# Varying a nanobody against a bacterial SPOR domain

A loop phenylalanine, with a proline and a histidine just before it, marks the binding site on this SPOR domain-containing protein from a Cytophagales bacterium. The site also includes a helix bearing two glutamates and an arginine, and a strand bearing a lysine.

Target sequence: MPTTTGYEYQRGGHPFELRTGHHVVVAVFATYEGAERYTARLNYNGYPAAKFGYLSVREQYYVYISYSADDVGQARTERDRVRRINRDQFSKAWVLSVVDRE

Starting nanobody (VHH) sequence: QVKLEESGGGLVQAGRSLRLSCAASEHLSSFNAVGWFRQAPGKERESVAVIFMLSGLLSYADSVKGRFTISRDNAKKTLYLQMNSLKPEDTAVYYCAALRSGKKPRASWGQGTQVTVSS

Co-folded model of the target and the binder:
């Protein structure tokens, strides 16, 4: 399903998967260890709300600095804000929308 | 196969505290992550508090930050959740979970313990 802000993916039902909703993603990793280390670095370096989650249909780990359960507009605003204030690191931040499995 | 057993749930008044325990059949350090999840009726299960073993990072849901504290006792193979300033919206079944991961994460779950917070 297309969105105006980025990708939309169905959940695979795994409990450590990304929650349903909108995530401002700043990095994608093929490995658990990469995602955990990067997320920890963000937490230590000014982004204490940074988290990561797994998307089973993609078999990848997504590191995000913001989450909105039901307001994609809020996610887009936050994406644009972090692109502006941290261009060196987050110029390519994007919104990942996750929907329930059907 | 790891076994996880939660205890400590019950009915409590809003504003009070409760401590949950989760006894594991293996050392907690053998997992990539251990944590607490909860599910209220009609809602999807959500992460409450997680310890990530590689980095030591503690991660909390925004709704519980400052009120809940995750901790562990490695010698007892036990994970804890201290829940202070409880609110009715904290009412849920609470589950202990342990994650081993690689390319595909695998989770083991406890049976759950009911926490009901009355007004």

All structures and binding effects here are model predictions, not experimental findings. Numbering runs sequentially along each chain, without an antibody scheme. Every substitution is in the nanobody, and each variant is built on and compared with the best design so far, the incumbent.

## 1. L57D + K104R

Leu57 in CDR2 rests against target Asn43, and Lys104 in CDR3 forms a salt bridge with target Glu59. The variant is predicted to bind much more weakly. Arg104 keeps the bridge, but Asp57 only grazes the helix and the pose shifts. Lost nonpolar contact at 57 is a plausible cause, though neither substitution is tested alone.

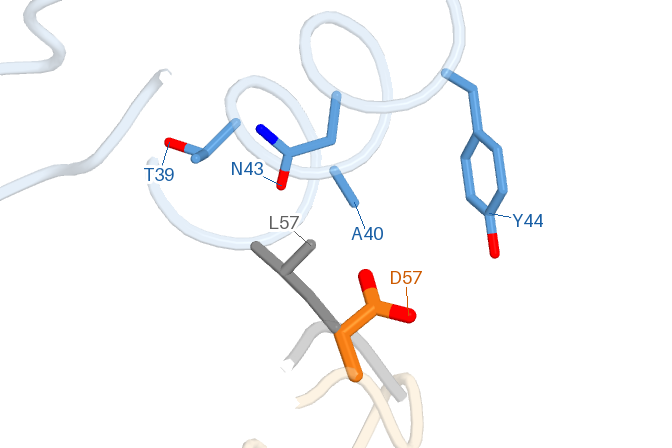
L57D near target Thr39, Ala40, Asn43 and Tyr44, with the old side chain gray, the new one orange and target residues blue. These views use one predicted model apiece and draw its polar contacts as dashes; the text counts only contacts that most of the models share.

## 2. S55K + K103E

Ser55 in CDR2 hydrogen-bonds to target Glu36 through both backbone and side chain, while Lys103 in CDR3 brushes target Tyr54 and Tyr61. Predicted affinity decreases sharply. Lys55 retains only the backbone bond and brings its positive charge near target Arg37, both likely costs. Glu103 finds no lasting contact.

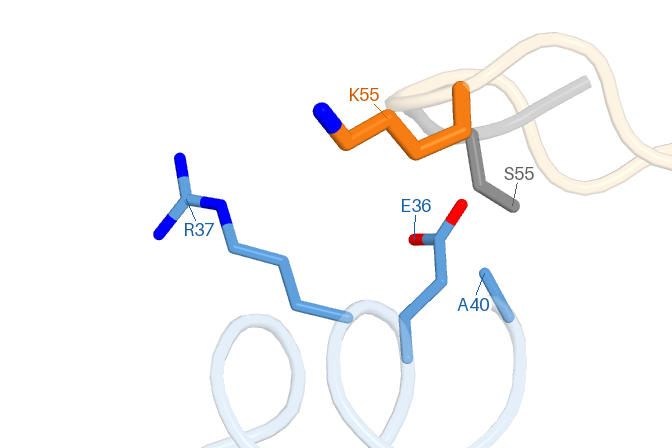
S55K near target Glu36, Arg37 and Ala40.

## 3. L54H

Leu54 in CDR2 lies against target Glu33, Glu36 and Arg37, with a backbone hydrogen bond to Glu36. This variant scores far below the incumbent. His54 makes only glancing contact with target Tyr32 and Glu36. Charged side chains have nonpolar stems, and leucine probably fits against these better than a polar ring does.

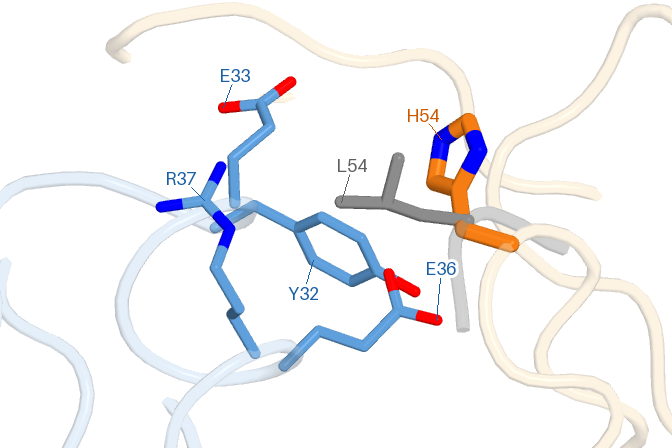
L54H near target Tyr32, Glu33, Glu36 and Arg37.

## 4. F52Y

The nanobody's Phe52, in CDR2, contacts target Glu36 and the target's own Phe52. Predicted binding is improved, and the variant becomes the incumbent. Tyrosine keeps the ring and the same partners, so the contacts do not explain the gain.

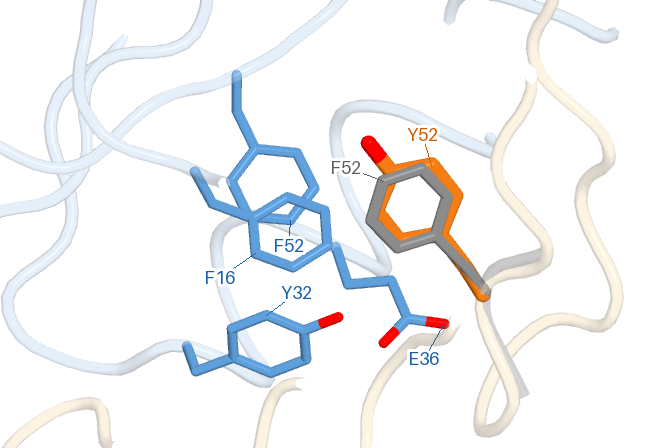
F52Y near target Phe16, Tyr32, Glu36 and Phe52.

## 5. L54K + L57Y + A107M

Leu54 and Leu57 sit on the target helix, and Ala107 in CDR3 touches target Pro15. The combination is far inferior by the score. Tyr57 adds a hydrogen bond to the backbone of target Pro48, and Met107 reaches target Phe16, but Lys54 scarcely meets Glu36. Losing the leucine's fit may outweigh those additions.

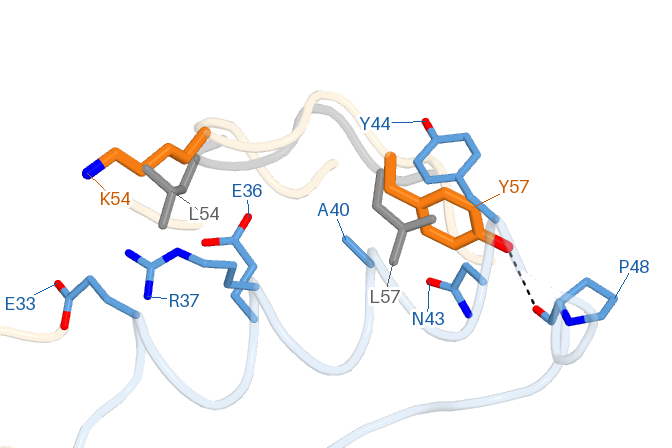
L57Y and L54K near target Glu33, Glu36, Arg37, Asn43 and Pro48.

## 6. Y52K + S55F

Tyr52 touches target Glu36 and Phe52, and Ser55 hydrogen-bonds to that same glutamate. Predicted binding is greatly reduced. Lys52 extends to target Tyr32, and Phe55 spreads over target Arg37 and Ala40. These extra contacts apparently cannot replace the aromatic ring at 52, the hydroxyl at 55, or both.

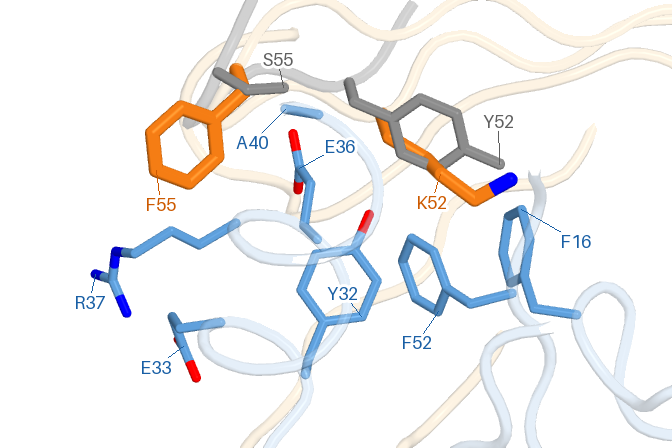
S55F and Y52K near target Tyr32, Glu36, Arg37, Ala40 and Phe52.

## 7. Y52H + L99Q

Tyr52 again starts against target Glu36 and Phe52, while Leu99 in CDR3 contacts target His14, Phe16 and Tyr32. The pair scores far below the incumbent. His52 gains a hydrogen bond to Tyr32, but Gln99 keeps only Phe16, and framework bonds to target Arg19 and Thr20 disappear. A polar amide probably suits this aromatic patch poorly.

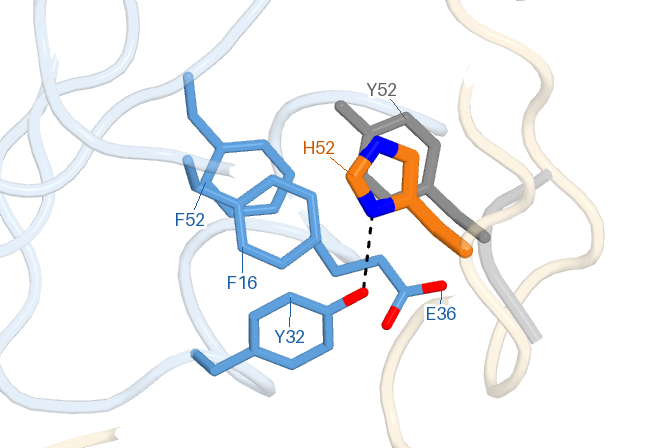
Y52H near target Phe16, Tyr32, Glu36 and Phe52.

## 8. M53F + L99F + R106Y

Met53 in CDR2 skims target Glu36, Arg106 in CDR3 skims target His14, and Leu99 occupies the aromatic patch. Predicted affinity increases, and all three substitutions are carried forward. Phe99 adds target Pro15 to the leucine's partners, whereas Phe53 stays marginal and Tyr106 has no stable contact. A ring among rings at 99 is an attractive explanation, but this variant cannot apportion credit.

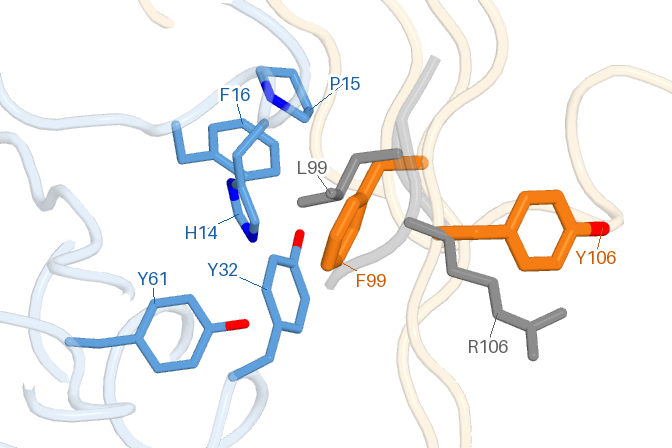
L99F and R106Y near target His14, Pro15, Phe16, Tyr32 and Tyr61.

## 9. S101D

Ser101 in CDR3 leans on target Tyr32 and hydrogen-bonds to target Glu33. Predicted binding is essentially unchanged, and the incumbent stays. Asp101 keeps the tyrosine contact without the hydrogen bond, suggesting that this bond contributes little.

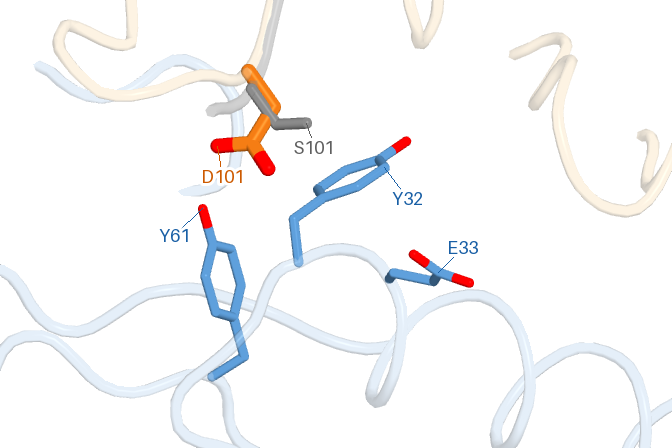
S101D near target Tyr32, Glu33 and Tyr61.

## 10. A33L + L54N + S101K

Ala33 in CDR1 touches target Phe16, Leu54 covers the helix, and Ser101 meets target Tyr32 and Glu33. The variant is predicted to bind far more weakly. Leu33 adds target Pro15 and Lys101 forms a salt bridge with Glu33, yet Asn54 holds only the backbone bond to target Glu36. Lost packing at 54 is again a likely contributor.

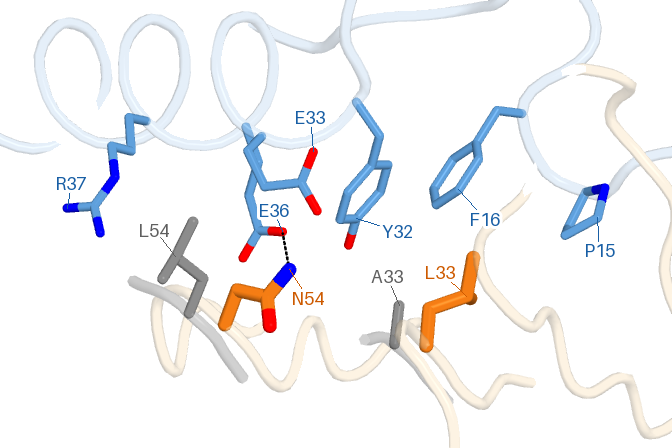
L54N and A33L near target Pro15, Phe16, Glu33, Glu36 and Arg37.

## 11. S55K

Ser55, with its two hydrogen bonds to target Glu36, is now replaced alone. Predicted affinity decreases steeply. Lys55 lies across target Glu36, Arg37 and Ala40, but forms no salt bridge and loses the side-chain hydrogen bond. A short, well-placed hydroxyl seems to serve this glutamate better than a long opposite charge.

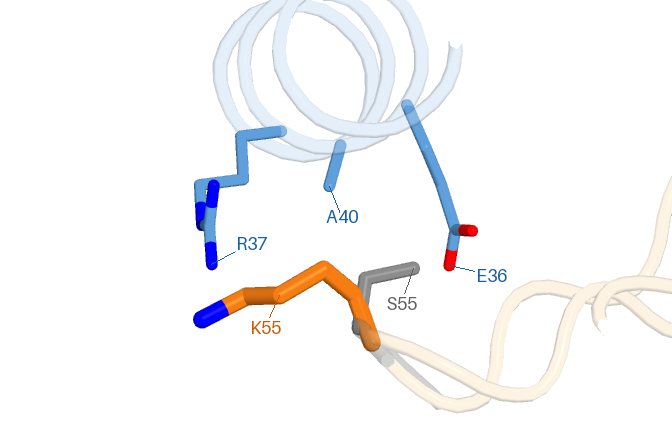
S55K near target Glu36, Arg37 and Ala40.

## 12. L54N + F99T

Leu54 grips the target helix, and Phe99 contacts target His14, Pro15, Phe16 and Tyr32. The result is greatly inferior by the score. The complex cannot be modelled reliably, so no new contacts can be assigned. Making both hydrophobic residues smaller and polar plausibly removes too much support.

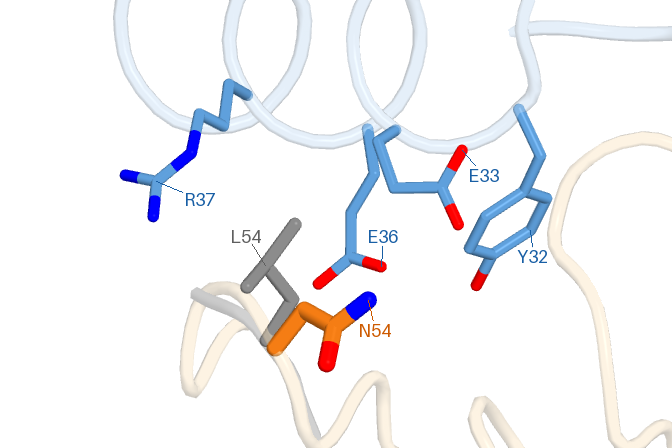
L54N near target Tyr32, Glu33, Glu36 and Arg37, with the variant overlaid on the earlier design's pose.

## 13. F53S

Phe53 has only a slight contact with target Glu36. The variant scores about level with the incumbent, which is retained. Ser53 is equally peripheral, suggesting that the ring at 53 contributed little to the gain in variant 8.

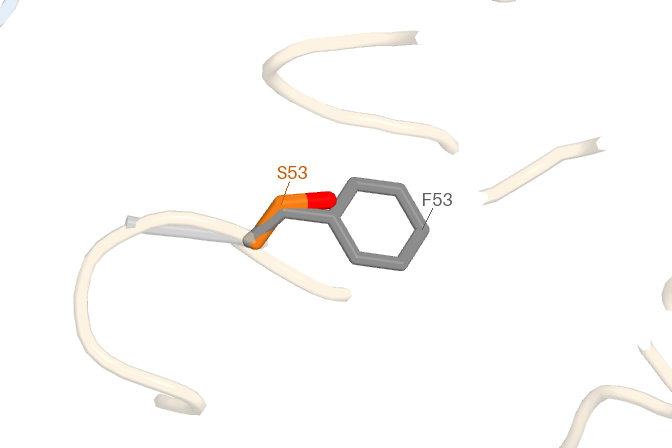
F53S, with no target residue close enough to be drawn.

## 14. L57N

In the incumbent, Leu57 rests on target Ala40 and Asn43. Predicted binding is reduced. Asn57 hydrogen-bonds to Asn43 but gives up the packing, so nonpolar contact appears to be worth more on this stretch of helix.

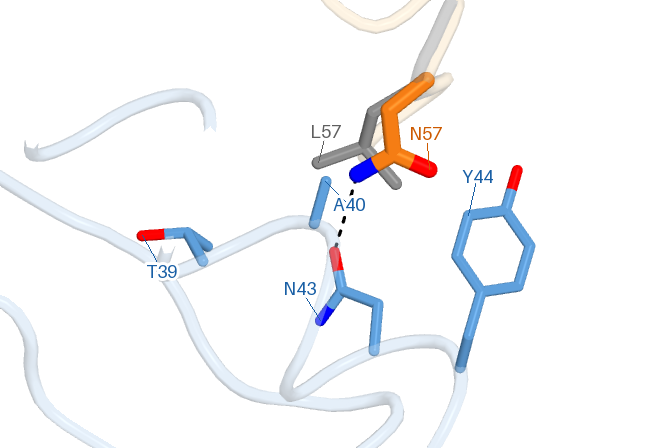
L57N near target Thr39, Ala40, Asn43 and Tyr44.

## 15. S59Y

Ser59 in CDR2 lies just within reach of target Lys51. The variant scores far below the incumbent. Tyr59 presses against the lysine, while framework Asp62 loses its salt bridge to it and framework Lys65 loses a hydrogen bond to target Pro48. The bulky ring may crowd out these polar contacts.

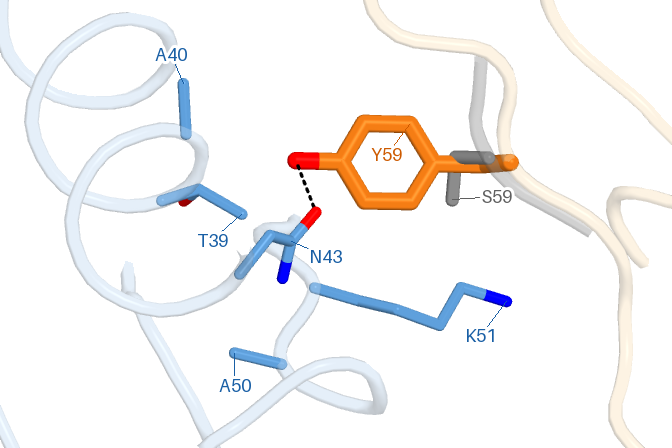
S59Y near target Thr39, Asn43, Ala50 and Lys51.

## 16. L54H + F99L + A107L

Leu54 sits on the helix, Phe99 in the aromatic patch, and Ala107 on target Pro15. This variant is predicted to bind more weakly. His54 keeps the backbone bond to target Glu36 and hydrogen-bonds to target Arg37, and Leu107 reaches target Phe16. However, Leu99 loses target His14 and Pro15, and thinner packing at 54 and 99 may account for the decline.

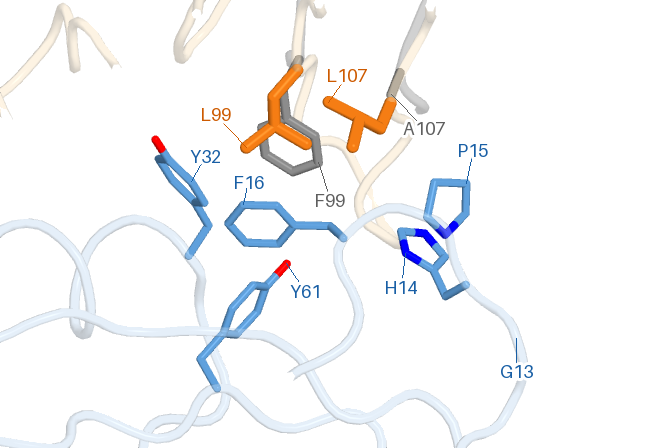
F99L and A107L near target His14, Pro15, Phe16 and Tyr32.

## 17. Y52F + L57M

Tyr52 now contacts target Phe16, Glu36 and Phe52, and Leu57 contacts target Ala40 and Asn43. The pair is superior by the score and becomes the incumbent. The restored phenylalanine keeps the tyrosine's partners, while Met57 adds target Thr39. Methionine's longer, flexible chain may follow the helix better, although its effect is not isolated.

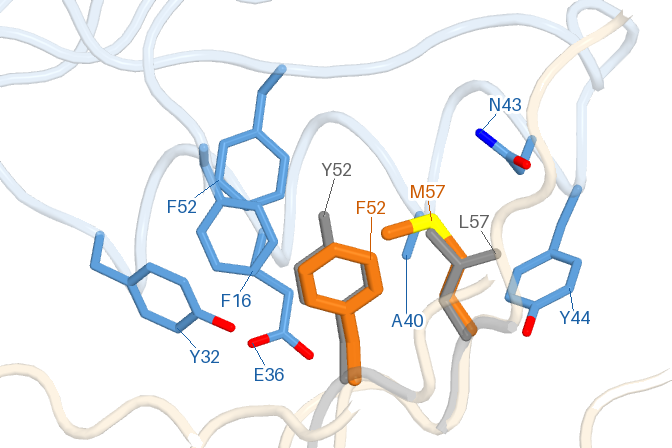
L57M and Y52F near target Phe16, Glu36, Ala40, Asn43 and Phe52.

## The resulting design

Variant 17 is the best overall. It carries M53F + L57M + L99F + R106Y, has a confidently modelled interface, and is predicted to bind much more tightly than the starting nanobody.

Final sequence: QVKLEESGGGLVQAGRSLRLSCAASEHLSSFNAVGWFRQAPGKERESVAVIFFLSGMLSYADSVKGRFTISRDNAKKTLYLQMNSLKPEDTAVYYCAAFRSGKKPYASWGQGTQVTVSS

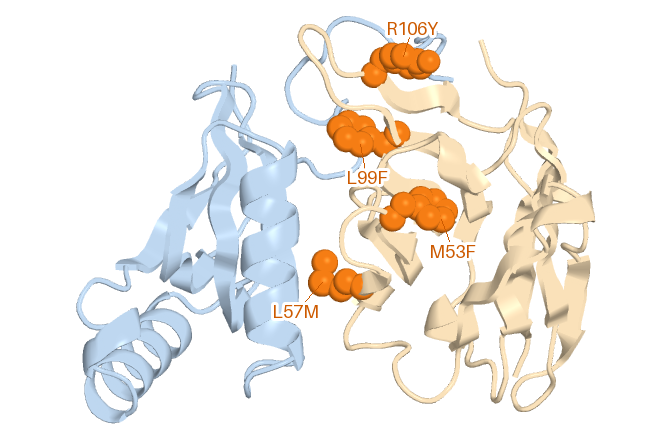
The final complex, with the target pale blue, the nanobody pale orange and side chains that differ from the start as orange spheres.

## What the target wants

Along the target helix, the predictions favor leucine at nanobody position 54, serine at 55 to hydrogen-bond with target Glu36, and a nonpolar chain such as methionine at 57. They favor phenylalanine or tyrosine at 52 and, less directly, phenylalanine at 99 against target His14, Pro15, Phe16 and Tyr32.

The framework also contributes in the model: Glu46 and Asp62 form salt bridges with target Arg19 and Lys51, though neither was varied. Positions 53 and 101 tolerate the single changes tried.

The predictions disfavor polar or charged replacements at 54, 57 and 99, and bulky ones at 55 and 59. An added hydrogen bond or salt bridge seldom appears to repay lost hydrophobic packing on this target.